Interviewer: The binder covers a patch of loops and strands on a bacterial molybdopterin synthase sulfur carrier subunit, where exposed hydrophobic side chains lie beside asparagines and charged residues.

The target sequence is: MNHEPISEDIQITVKLFAIFQEILATDEMQITLASGTSVSQIFDRLVSQHPHLEKWRSLTRYAVNLNFAEPQTILKNGDEVALIPPVSGG

The starting antibody Fv is: VH: EVQLVQSGAEVKKPGDSLKISCKGSGYTSGIILVGWVRQKPGKGLEWMGIIMMEYSNKRYSPSSLGQVSISVDKSISTAYLQWSSLKASDTAMYYCARSVFDYDKKYWSIQFQYWGQGTLVTVSS VL: QSVLTQPPSVSAAPGQKVTISCSGSNSNIGGLYVSWYQQLPETAPKLLIYENNKRPSGIPDRFSGSKSGTSATLGITGLQTGDEADYYCGTYDNSLGIYVFGTGTKVTVL

Backbone model:
């Protein structure tokens, strides 16, 4: 695992709900990522271990510290990321 | 129509515990976020923290972290703000406010569409 | 130390226009939606403008919002005595990971 020469790893908390919670069998995970990692790259990590998650990628919204985030949003050490799956309308 | 009704005014002494409530009614589709906002006498609005009703994940302002506890009971659509030991400097009006994340939107930011009437907390010796 | 700075007060005669600035940074106003809140005397705040320039139902069009760069502006035309209130901008700050209100502006109708 290579980083840029001056980058540090960051620690991210990922909160999982609904289908993600069911498939991954947890409601939370701690992830170590390279500095400069975007929020959508968390999904890449999950798909690498659970390929069937790929079908939810385009339907997933991200919240960083409980605010909606664009997929390219750069994460900081200590950020809490929620993967918000699609839900049925009421 | 969405309505937020807060618990009544409180007069307390330093060291007392306190739990105030914010009950929501009315239909809402989407993810509900409940924020707590403090307004000290003669001062502006200060965001204290926010909690997601459905899943209870929460975030505090730096000044509130470790000083208060935010919680929800989603079965009765109620959020709480709680102190284990009040200080005189906690004297303030406390508002709850709701932000709703619409699942159909591509992008949104926190914005508080609905506000409770406020709970006045007075802490004096 | 304020993340979102507003003038402490503005005033004008009835029928005139006032504008209220809200100065922020790239970590908030520059990249995220801005809201404005009105707080009438001894009342709870209410949402006046959302998503930079949109009005909730019931807010008259003499209230308007805009933003440019890292600054947002609330405009009030046709100023009325009922507009005397404190006005706050608000937005999320990505760097701090929190929501922030501006310092507040008291509007006085002369």
């Amino acid at each position: 695992m290579n980083h840029e020469p001056i980058s540090e790893d960051i620690q991210i908390t990922v909160k999982l709900f609904a289908i993600f919670q069911e498939i991954l069998a947890t409601d939370e995970m701690q992830i170590t990522l390279a500095s400069g990692t975007s929020v959508s790259q968390i999904f890449d990590r999950l798909v690498s271990q659970h390929p069937h998650l790929e079908k939810w990628r385009s339907l997933t919204r991200y919240a960083v510290n409980l605010n909606f985030a664009e997929p390219q949003t750069i994460l900081k050490n200590g950020d809490e990321v929620a993967l918000i799956p699609p839900v049925s309308g009421g | 129509e969405v309505q937020l009704v807060q618990s009544g005014a409180e007069v307390k002494k330093p060291g007392d515990s306190l739990k105030i409530s914010c009950k929501g009614s009315g239909y809402t589709s989407g993810i509900i976020l409940v924020g707590w906002v403090r307004q000290k006498p003669g001062k502006g609005l200060e965001w204290m923290g926010i909690i997601m009703m459905e899943y209870s994940n929460k975030r505090y302002s730096p000044s509130s972290l470790g000083q208060v506890s935010i919680s929800v009971d989603k079965s009765i659509s109620t959020a709480y703000l709680q102190w284990s030991s009040l200080k005189a400097s906690d004297t303030a009006m406390y508002y709850c406010a709701r932000s709703v994340f619409d699942y159909d939107k591509k992008y949104w930011s926190i914005q508080f569409q609905y506000w409770g009437q406020g709970t006045l907390v007075t802490v004096s010796s | 130390q304020s993340v979102l700075t507003q003038p402490p007060s503005v005033s004008a005669a009835p029928g005139q226009k006032v504008t209220i600035s809200c100065s922020g940074s790239n970590s908030n106003i520059g990249g995220l939606y801005v809201s404005w809140y009105q707080q009438l005397p001894e009342t709870a705040p209410k949402l006046l403008i959302y998503e930079n320039n949109k009005r909730p139902s019931g807010i008259p069009d003499r209230f308007s919002g805009s933003k440019s760069g890292t600054s947002a502006t609330l405009g009030i035309t046709g100023l009325q005595t009922g507009d005397e209130a404190d006005y706050y901008c608000g937005t999320y700050d990505n760097s701090l990971g929190i929501y922030v209100f501006g310092t507040g502006t008291k509007v006085t109708v002369l």

How should I read the trials?

Designer: Every structure and outcome here is a computed prediction, not a laboratory measurement. Each trial makes replacements in the incumbent, the best design so far. Numbering is sequential along each chain.

Interviewer: Would heavy-chain Y55E with D104I bind better or worse than the starting design?

Designer: Far worse, by prediction. In CDR-H2, Tyr55 rests against target Phe17, while Asp104 in CDR-H3 has no stable partner. The variant cannot be placed reliably. A charged glutamate probably suits the phenyl ring poorly, though either replacement could be responsible. The starting design stays.

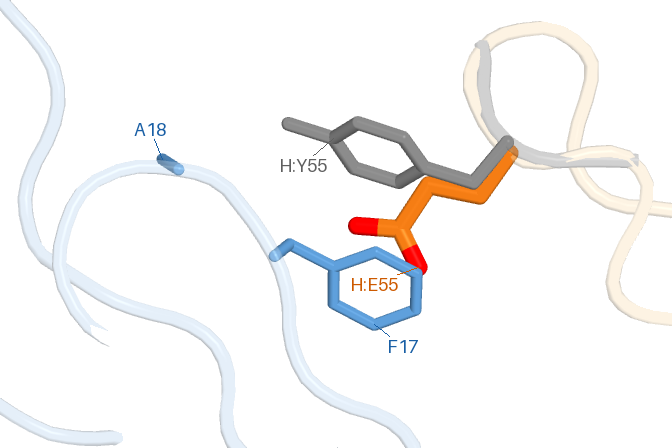
Heavy-chain Y55E overlaid on the earlier pose near target Phe17 and Ala18, with the old side chain gray, the new one orange and target residues blue. Here and below, any dashes link polar atoms that lie close in one sampled model; the discussion ignores those that don't recur across predictions.

Interviewer: What happens to binding if we go with heavy-chain I31V and R59M?

Designer: Predicted binding gets much weaker. Ile31 in CDR-H1 only grazes target Ile84, but Arg59 in CDR-H2 lies against target Asn65 and hydrogen-bonds to it. Methionine cannot donate that bond, which may be why no dependable pose emerges. Neither replacement is kept.

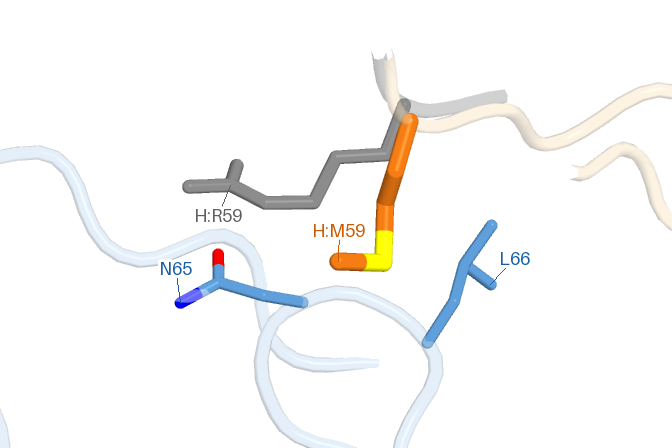
Heavy-chain R59M overlaid on the earlier pose, beside target Asn65 and Leu66.

Interviewer: Does heavy-chain I110N with light-chain Y33R favour or disfavour binding?

Designer: It favours predicted binding and becomes the incumbent. In CDR-H3, Ile110 bonds through its backbone to target Asn67; Asn110 instead sits against that residue and hydrogen-bonds to the backbone of target Leu66. In CDR-L1, Tyr33 has no steady partner, whereas Arg33 forms a salt bridge with target Glu70. Heavy-chain Leu33 also gains contact with target Leu66. Either new polar pairing could explain the gain.

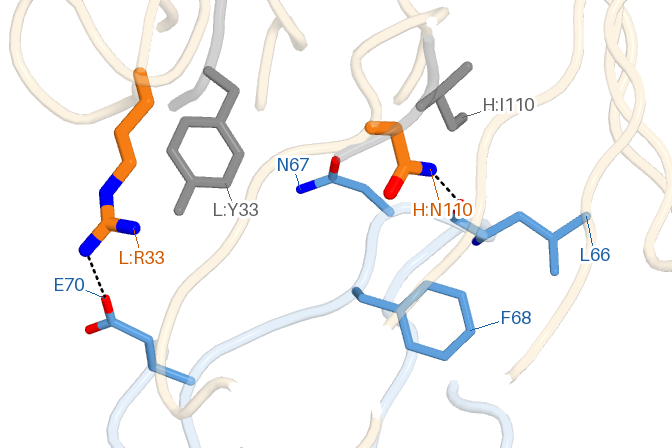
Heavy-chain I110N and light-chain Y33R with target Leu66, Asn67, Phe68 and Glu70.

Interviewer: Would heavy-chain R59T with Y103W bind better or worse than this incumbent?

Designer: Worse, as modelled, so both are dropped. Thr59 loses arginine's hydrogen bond to target Asn65. In CDR-H3, Tyr103 nestles against target Arg61, Pro85, Pro86 and Val87, with hydrogen bonds to Arg61 and the Pro85 backbone. Tryptophan reaches target Leu59 but gives up Val87 and those bonds. New contacts elsewhere apparently fail to compensate.

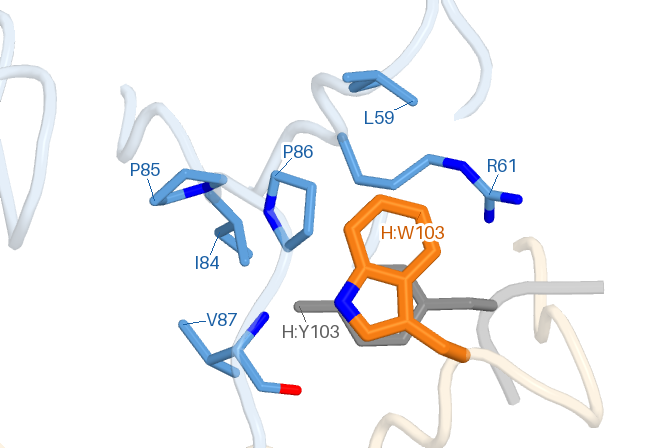
Heavy-chain Y103W among target Leu59, Arg61, Pro85, Pro86 and Val87.

Interviewer: What happens with heavy-chain F101L and Y103D?

Designer: Binding is predicted to weaken, and the incumbent stays. In CDR-H3, Leu101 preserves phenylalanine's contacts with target Arg61 and Phe68. Asp103, however, merely brushes Arg61 and loses the target's proline stretch. The missing tyrosine ring looks the likelier cause, despite aspartate's potential attraction to arginine.

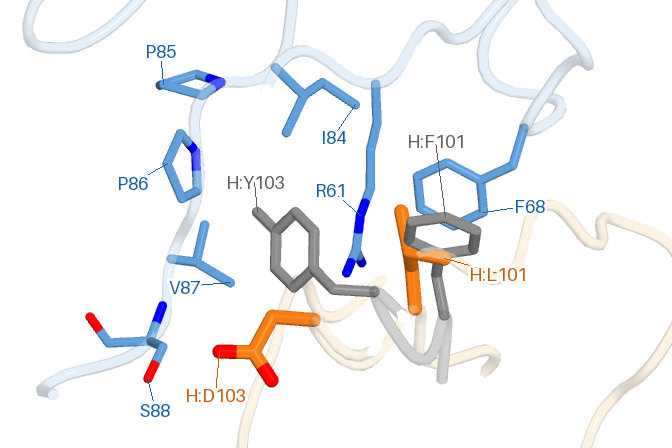
Heavy-chain F101L and Y103D with target Arg61, Phe68, Pro85 and Pro86.

Interviewer: Comment on whether heavy-chain N57K with Y103W favours binding.

Designer: It strongly disfavours modelled binding and is discarded. Asn57 in CDR-H2 touches target Phe17, so lysine would bring charge to a hydrophobic spot, while tryptophan removes the hydroxyl of heavy-chain Tyr103. With no trustworthy pose, both explanations are tentative.

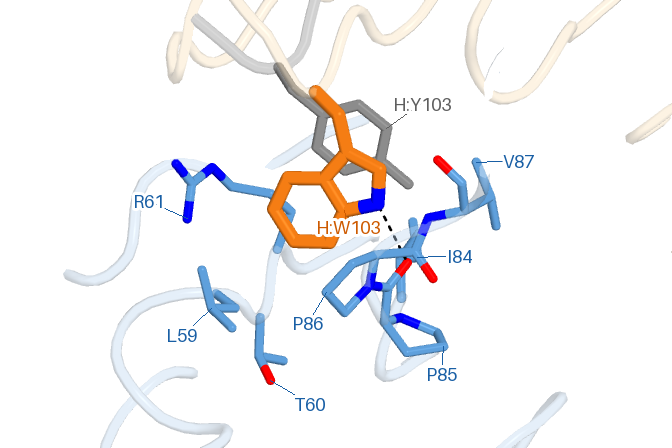
Heavy-chain Y103W near target Leu59, Thr60, Arg61 and Pro85.

Interviewer: Is heavy-chain N57L with R59N better or worse?

Designer: Neither; predicted binding is about the same, so the incumbent stays. Leu57 keeps target Phe17 and adds Lys15 and Leu66. Asn59 still hydrogen-bonds to target Asn65, now at its backbone. Heavy-chain Tyr103 loses its bond to target Pro85, so gains and losses may cancel.

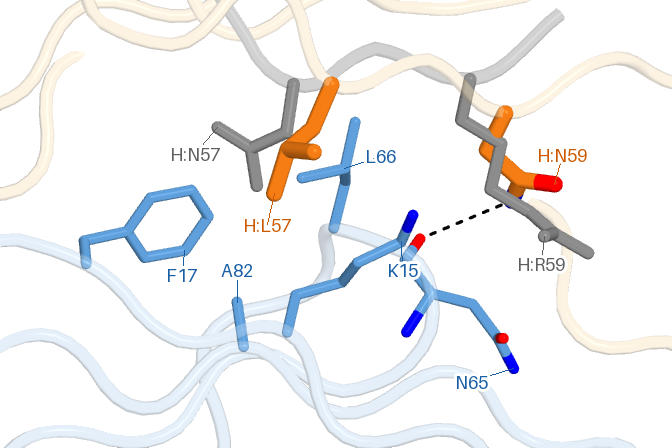
Heavy-chain N57L and R59N with target Lys15, Phe17, Asn65 and Leu66.

Interviewer: What if we go with heavy-chain S29F and N110I?

Designer: Expected binding gets much weaker, and neither is kept. In CDR-H1, Ser29 has no steady contact, and phenylalanine only skims target Gly89. Ile110 still meets target Asn67 but loses the bond to the Leu66 backbone. Heavy-chain Ile31 and Leu33 also lose target Ile84 and Leu66, respectively. This suggests Asn110 matters, although the bulky Phe29 may disturb its own loop.

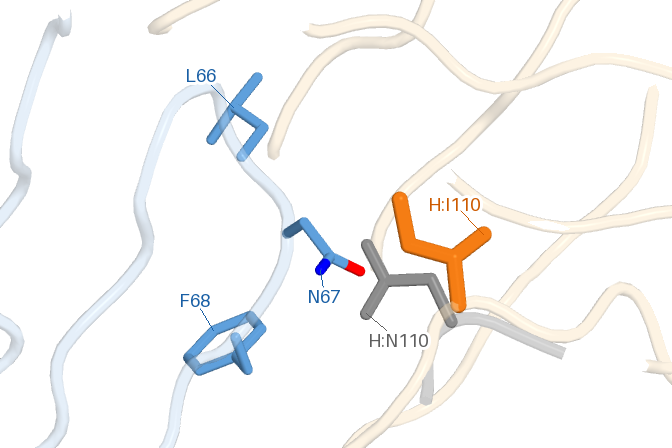
Heavy-chain N110I beside target Leu66, Asn67 and Phe68.

Interviewer: Does heavy-chain N57V with R59L favour or disfavour binding?

Designer: It strongly disfavours it in the prediction, so the incumbent holds. Val57 keeps target Phe17 and adds Leu66. Leu59 touches target Asn65 without arginine's hydrogen bond, and the binder shifts position. Since the Leu57 and Asn59 pair is tolerated, I suspect the missing bond.

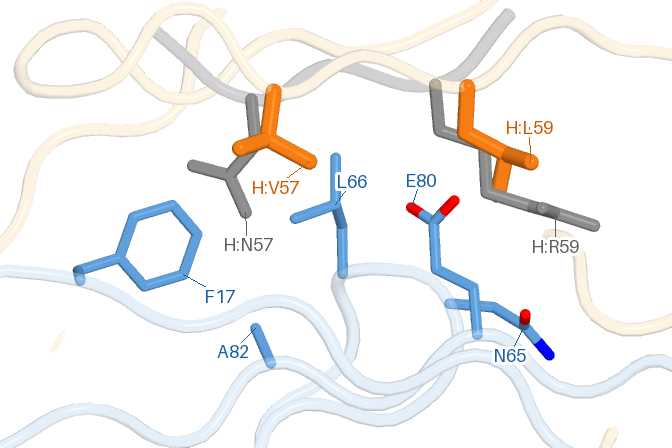
Heavy-chain N57V and R59L with target Phe17, Asn65 and Leu66.

Interviewer: Would heavy-chain Y55D with N57R bind better or worse?

Designer: Far worse, as computed, and both are dropped. Tyr55 and Asn57 both lean on target Phe17, and the variant finds no convincing placement. Surrounding that ring with charged groups plausibly sacrifices hydrophobic contact and makes shedding water more costly.

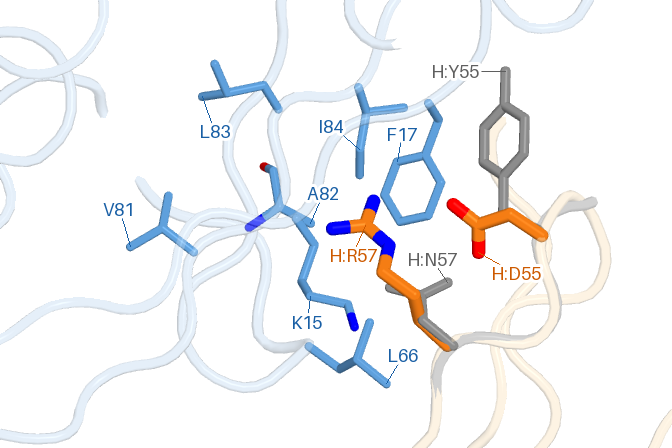
Heavy-chain Y55D and N57R overlaid on the earlier pose, near target Lys15, Phe17, Leu66 and Ile84.

Interviewer: What happens with heavy-chain K58F and light-chain Y92I?

Designer: Predicted binding falls sharply, leaving the incumbent in place. Lys58 in CDR-H2 hardly reaches target Leu66. Tyr92 in CDR-L3 lies across target Asn65 and Asn67, hydrogen-bonding to Asn65 and the Val64 backbone. Isoleucine has neither ring nor hydroxyl, probably the greater loss, but the variant's pose is uncertain.

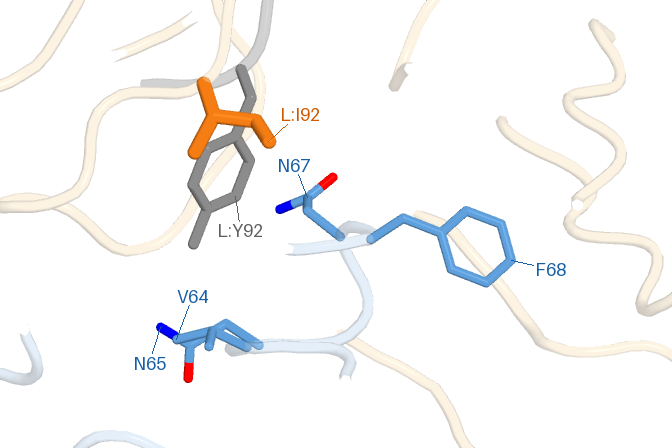
Light-chain Y92I with target Val64, Asn65, Asn67 and Phe68.

Interviewer: Comment on heavy-chain L33R with light-chain G97I.

Designer: The pair strongly disfavours predicted binding and is dropped. Leu33 in CDR-H1 fits against target Leu66 and Phe68, an oily setting for arginine. Gly97 in CDR-L3 just brushes target Asn65, and isoleucine could crowd that loop. No reliable pose is available to distinguish these possibilities.

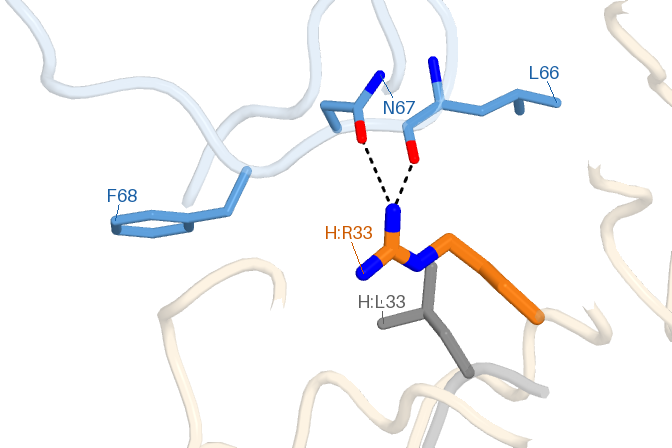
Heavy-chain L33R beside target Leu66, Asn67 and Phe68.

Interviewer: Is heavy-chain R59E with W108I better or worse?

Designer: Far worse in the prediction, so neither stays. Glutamate reverses Arg59's charge and cannot donate its hydrogen bond to target Asn65. In CDR-H3, isoleucine removes the Trp108 ring that meets target Phe68. The variant has no settled pose, and either change could contribute.

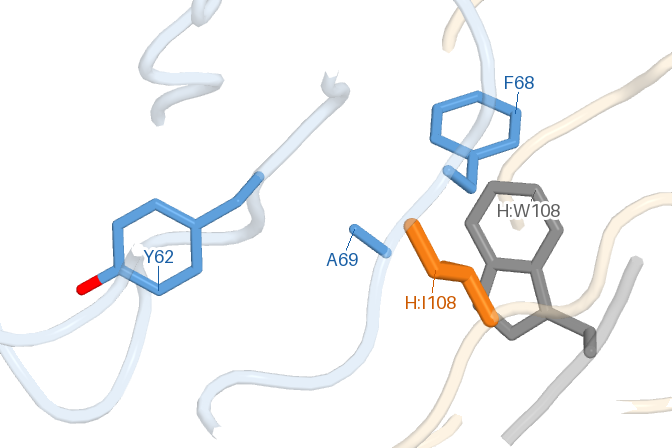
Heavy-chain W108I near target Tyr62, Phe68 and Ala69.

Interviewer: What happens if we choose heavy-chain Y107F and light-chain S95R?

Designer: Nothing really; predicted binding is roughly unchanged, and the incumbent remains. In CDR-H3, Tyr107 contacts target Glu70, while phenylalanine has no stable partner. In CDR-L3, arginine only grazes target Lys76, as serine does. Both positions seem peripheral.

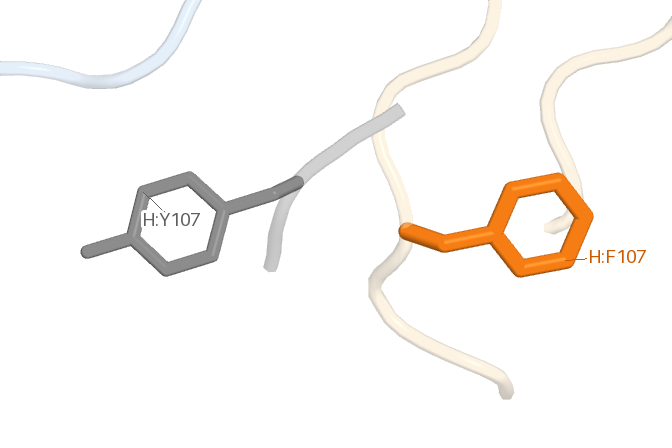
Heavy-chain Y107F, with the old binder overlaid on the new pose and no target residue close enough to draw.

Interviewer: Does heavy-chain Y103N with N110Y favour or disfavour binding?

Designer: It strongly disfavours computed binding and is discarded. Asn103 loses tyrosine's hold on target Pro85 through Val87 and scarcely reaches Arg61. Tyr110 touches target Leu66 and Asn67, bonding to the backbone of Asn65 instead of Leu66. The ring lost from heavy-chain position 103 is a plausible cost, and so is extra bulk at 110.

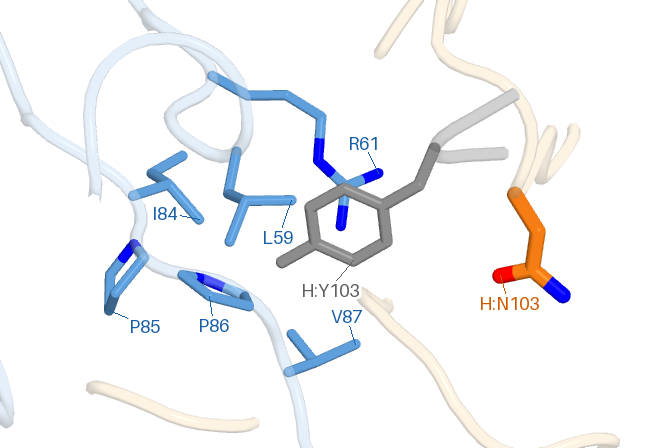
Heavy-chain Y103N with target Arg61, Pro85, Pro86 and Val87.

Interviewer: Would heavy-chain Y55W with W108Y bind better or worse?

Designer: Better, by prediction, making it the incumbent. Trp55 retains target Phe17 and extends to Ile84 and Pro85. Tyr108 trades tryptophan's contact with target Phe68 for glancing touches from Asn67 through Glu70. The broader ring at heavy-chain position 55 probably helps by covering more hydrophobic surface, though its effect is not isolated.

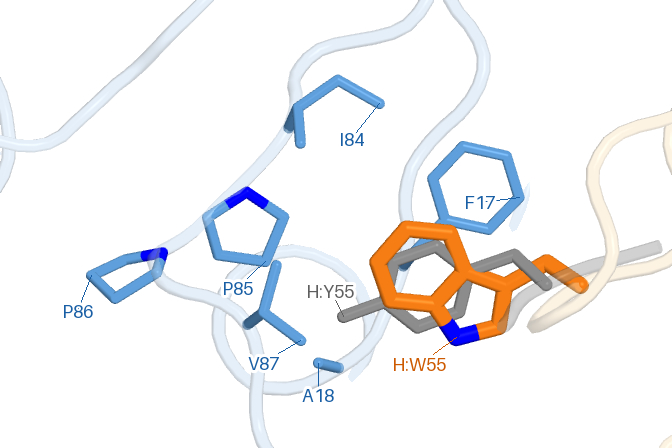
Heavy-chain Y55W with target Phe17, Ile84, Pro85 and Val87.

Interviewer: What happens with heavy-chain N57I and S99I?

Designer: Modelled binding stays about level, so neither is adopted. Ile57 keeps target Phe17 and adds Leu66, while heavy-chain Met52 swaps target Ile84 for Leu66. Position 99 in CDR-H3 has no steady contact either way. Heavy-chain Asn110 also gains target Phe68; the contacts don't explain why these additions bring no benefit.

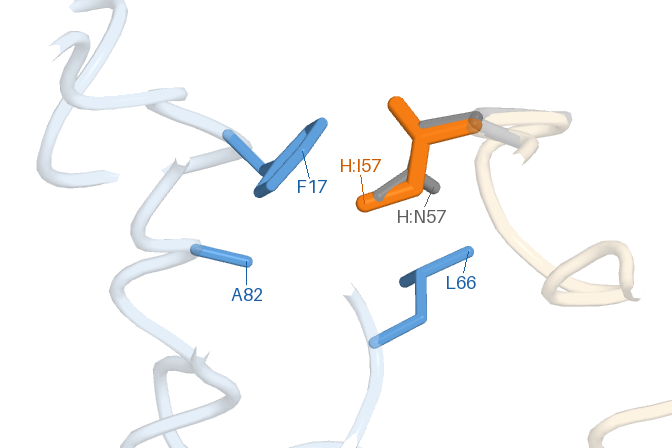
Heavy-chain N57I beside target Phe17, Leu66 and Ala82.

Interviewer: Comment on whether heavy-chain F101L with Y108N favours binding.

Designer: It favours predicted binding, and both are kept. Leu101 holds target Arg61 and Phe68 as phenylalanine does, and Asn108 settles against Phe68, which tyrosine only skims. Heavy-chain Tyr103 gains target Ile84, and heavy-chain Asn110 bonds to the target's Phe68 backbone, although light-chain Tyr92 loses its bond to target Val64. Smaller side chains may let CDR-H3 seat more closely. This also points to Y103D as the liability in the earlier F101L pair.

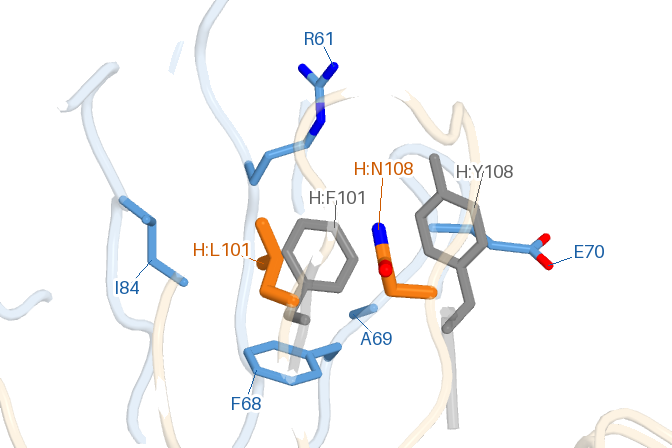
Heavy-chain F101L and Y108N with target Arg61, Phe68, Glu70 and Ile84.

Interviewer: Which design comes out best overall?

Designer: This incumbent, which is predicted to bind far better than the start. It carries heavy-chain Y55W, F101L, W108N and I110N, plus light-chain Y33R.

Its sequence is: VH: EVQLVQSGAEVKKPGDSLKISCKGSGYTSGIILVGWVRQKPGKGLEWMGIIMMEWSNKRYSPSSLGQVSISVDKSISTAYLQWSSLKASDTAMYYCARSVLDYDKKYNSNQFQYWGQGTLVTVSS VL: QSVLTQPPSVSAAPGQKVTISCSGSNSNIGGLRVSWYQQLPETAPKLLIYENNKRPSGIPDRFSGSKSGTSATLGITGLQTGDEADYYCGTYDNSLGIYVFGTGTKVTVL

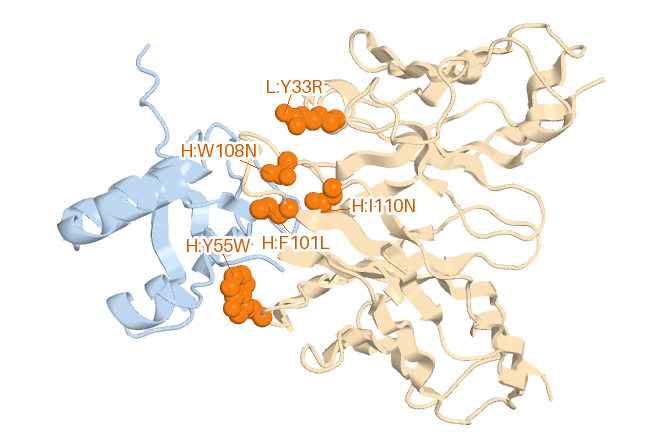
The whole final complex, with the target pale blue, the binder pale orange and side chains that differ from the start as orange spheres.

Interviewer: What does this target want from a binder?

Designer: The predictions favour aromatic cover over its hydrophobic surface: heavy-chain Trp55 across target Phe17, Ile84, Pro85 and Val87, and heavy-chain Tyr103 against target Arg61 and the prolines. Around target Leu66 and Phe68, moderate sizes suffice, with leucines at heavy-chain 33 and 101 and asparagine at 108.

The target loop from Asn65 to Glu70 also appears to want polar partners. Heavy-chain Arg59 and light-chain Tyr92 hydrogen-bond to Asn65, heavy-chain Asn110 bonds to the loop's backbone, and light-chain Arg33 pairs with Glu70.

The predictions argue against charge at heavy-chain 33, 55 or 57, against replacing heavy-chain Tyr103 or light-chain Tyr92, and against isoleucine or tyrosine at heavy-chain 110. At heavy-chain 59, only asparagine, which keeps a bond to target Asn65, appears in a tolerated variant. Because the replacements come in pairs, each of these preferences remains an inference.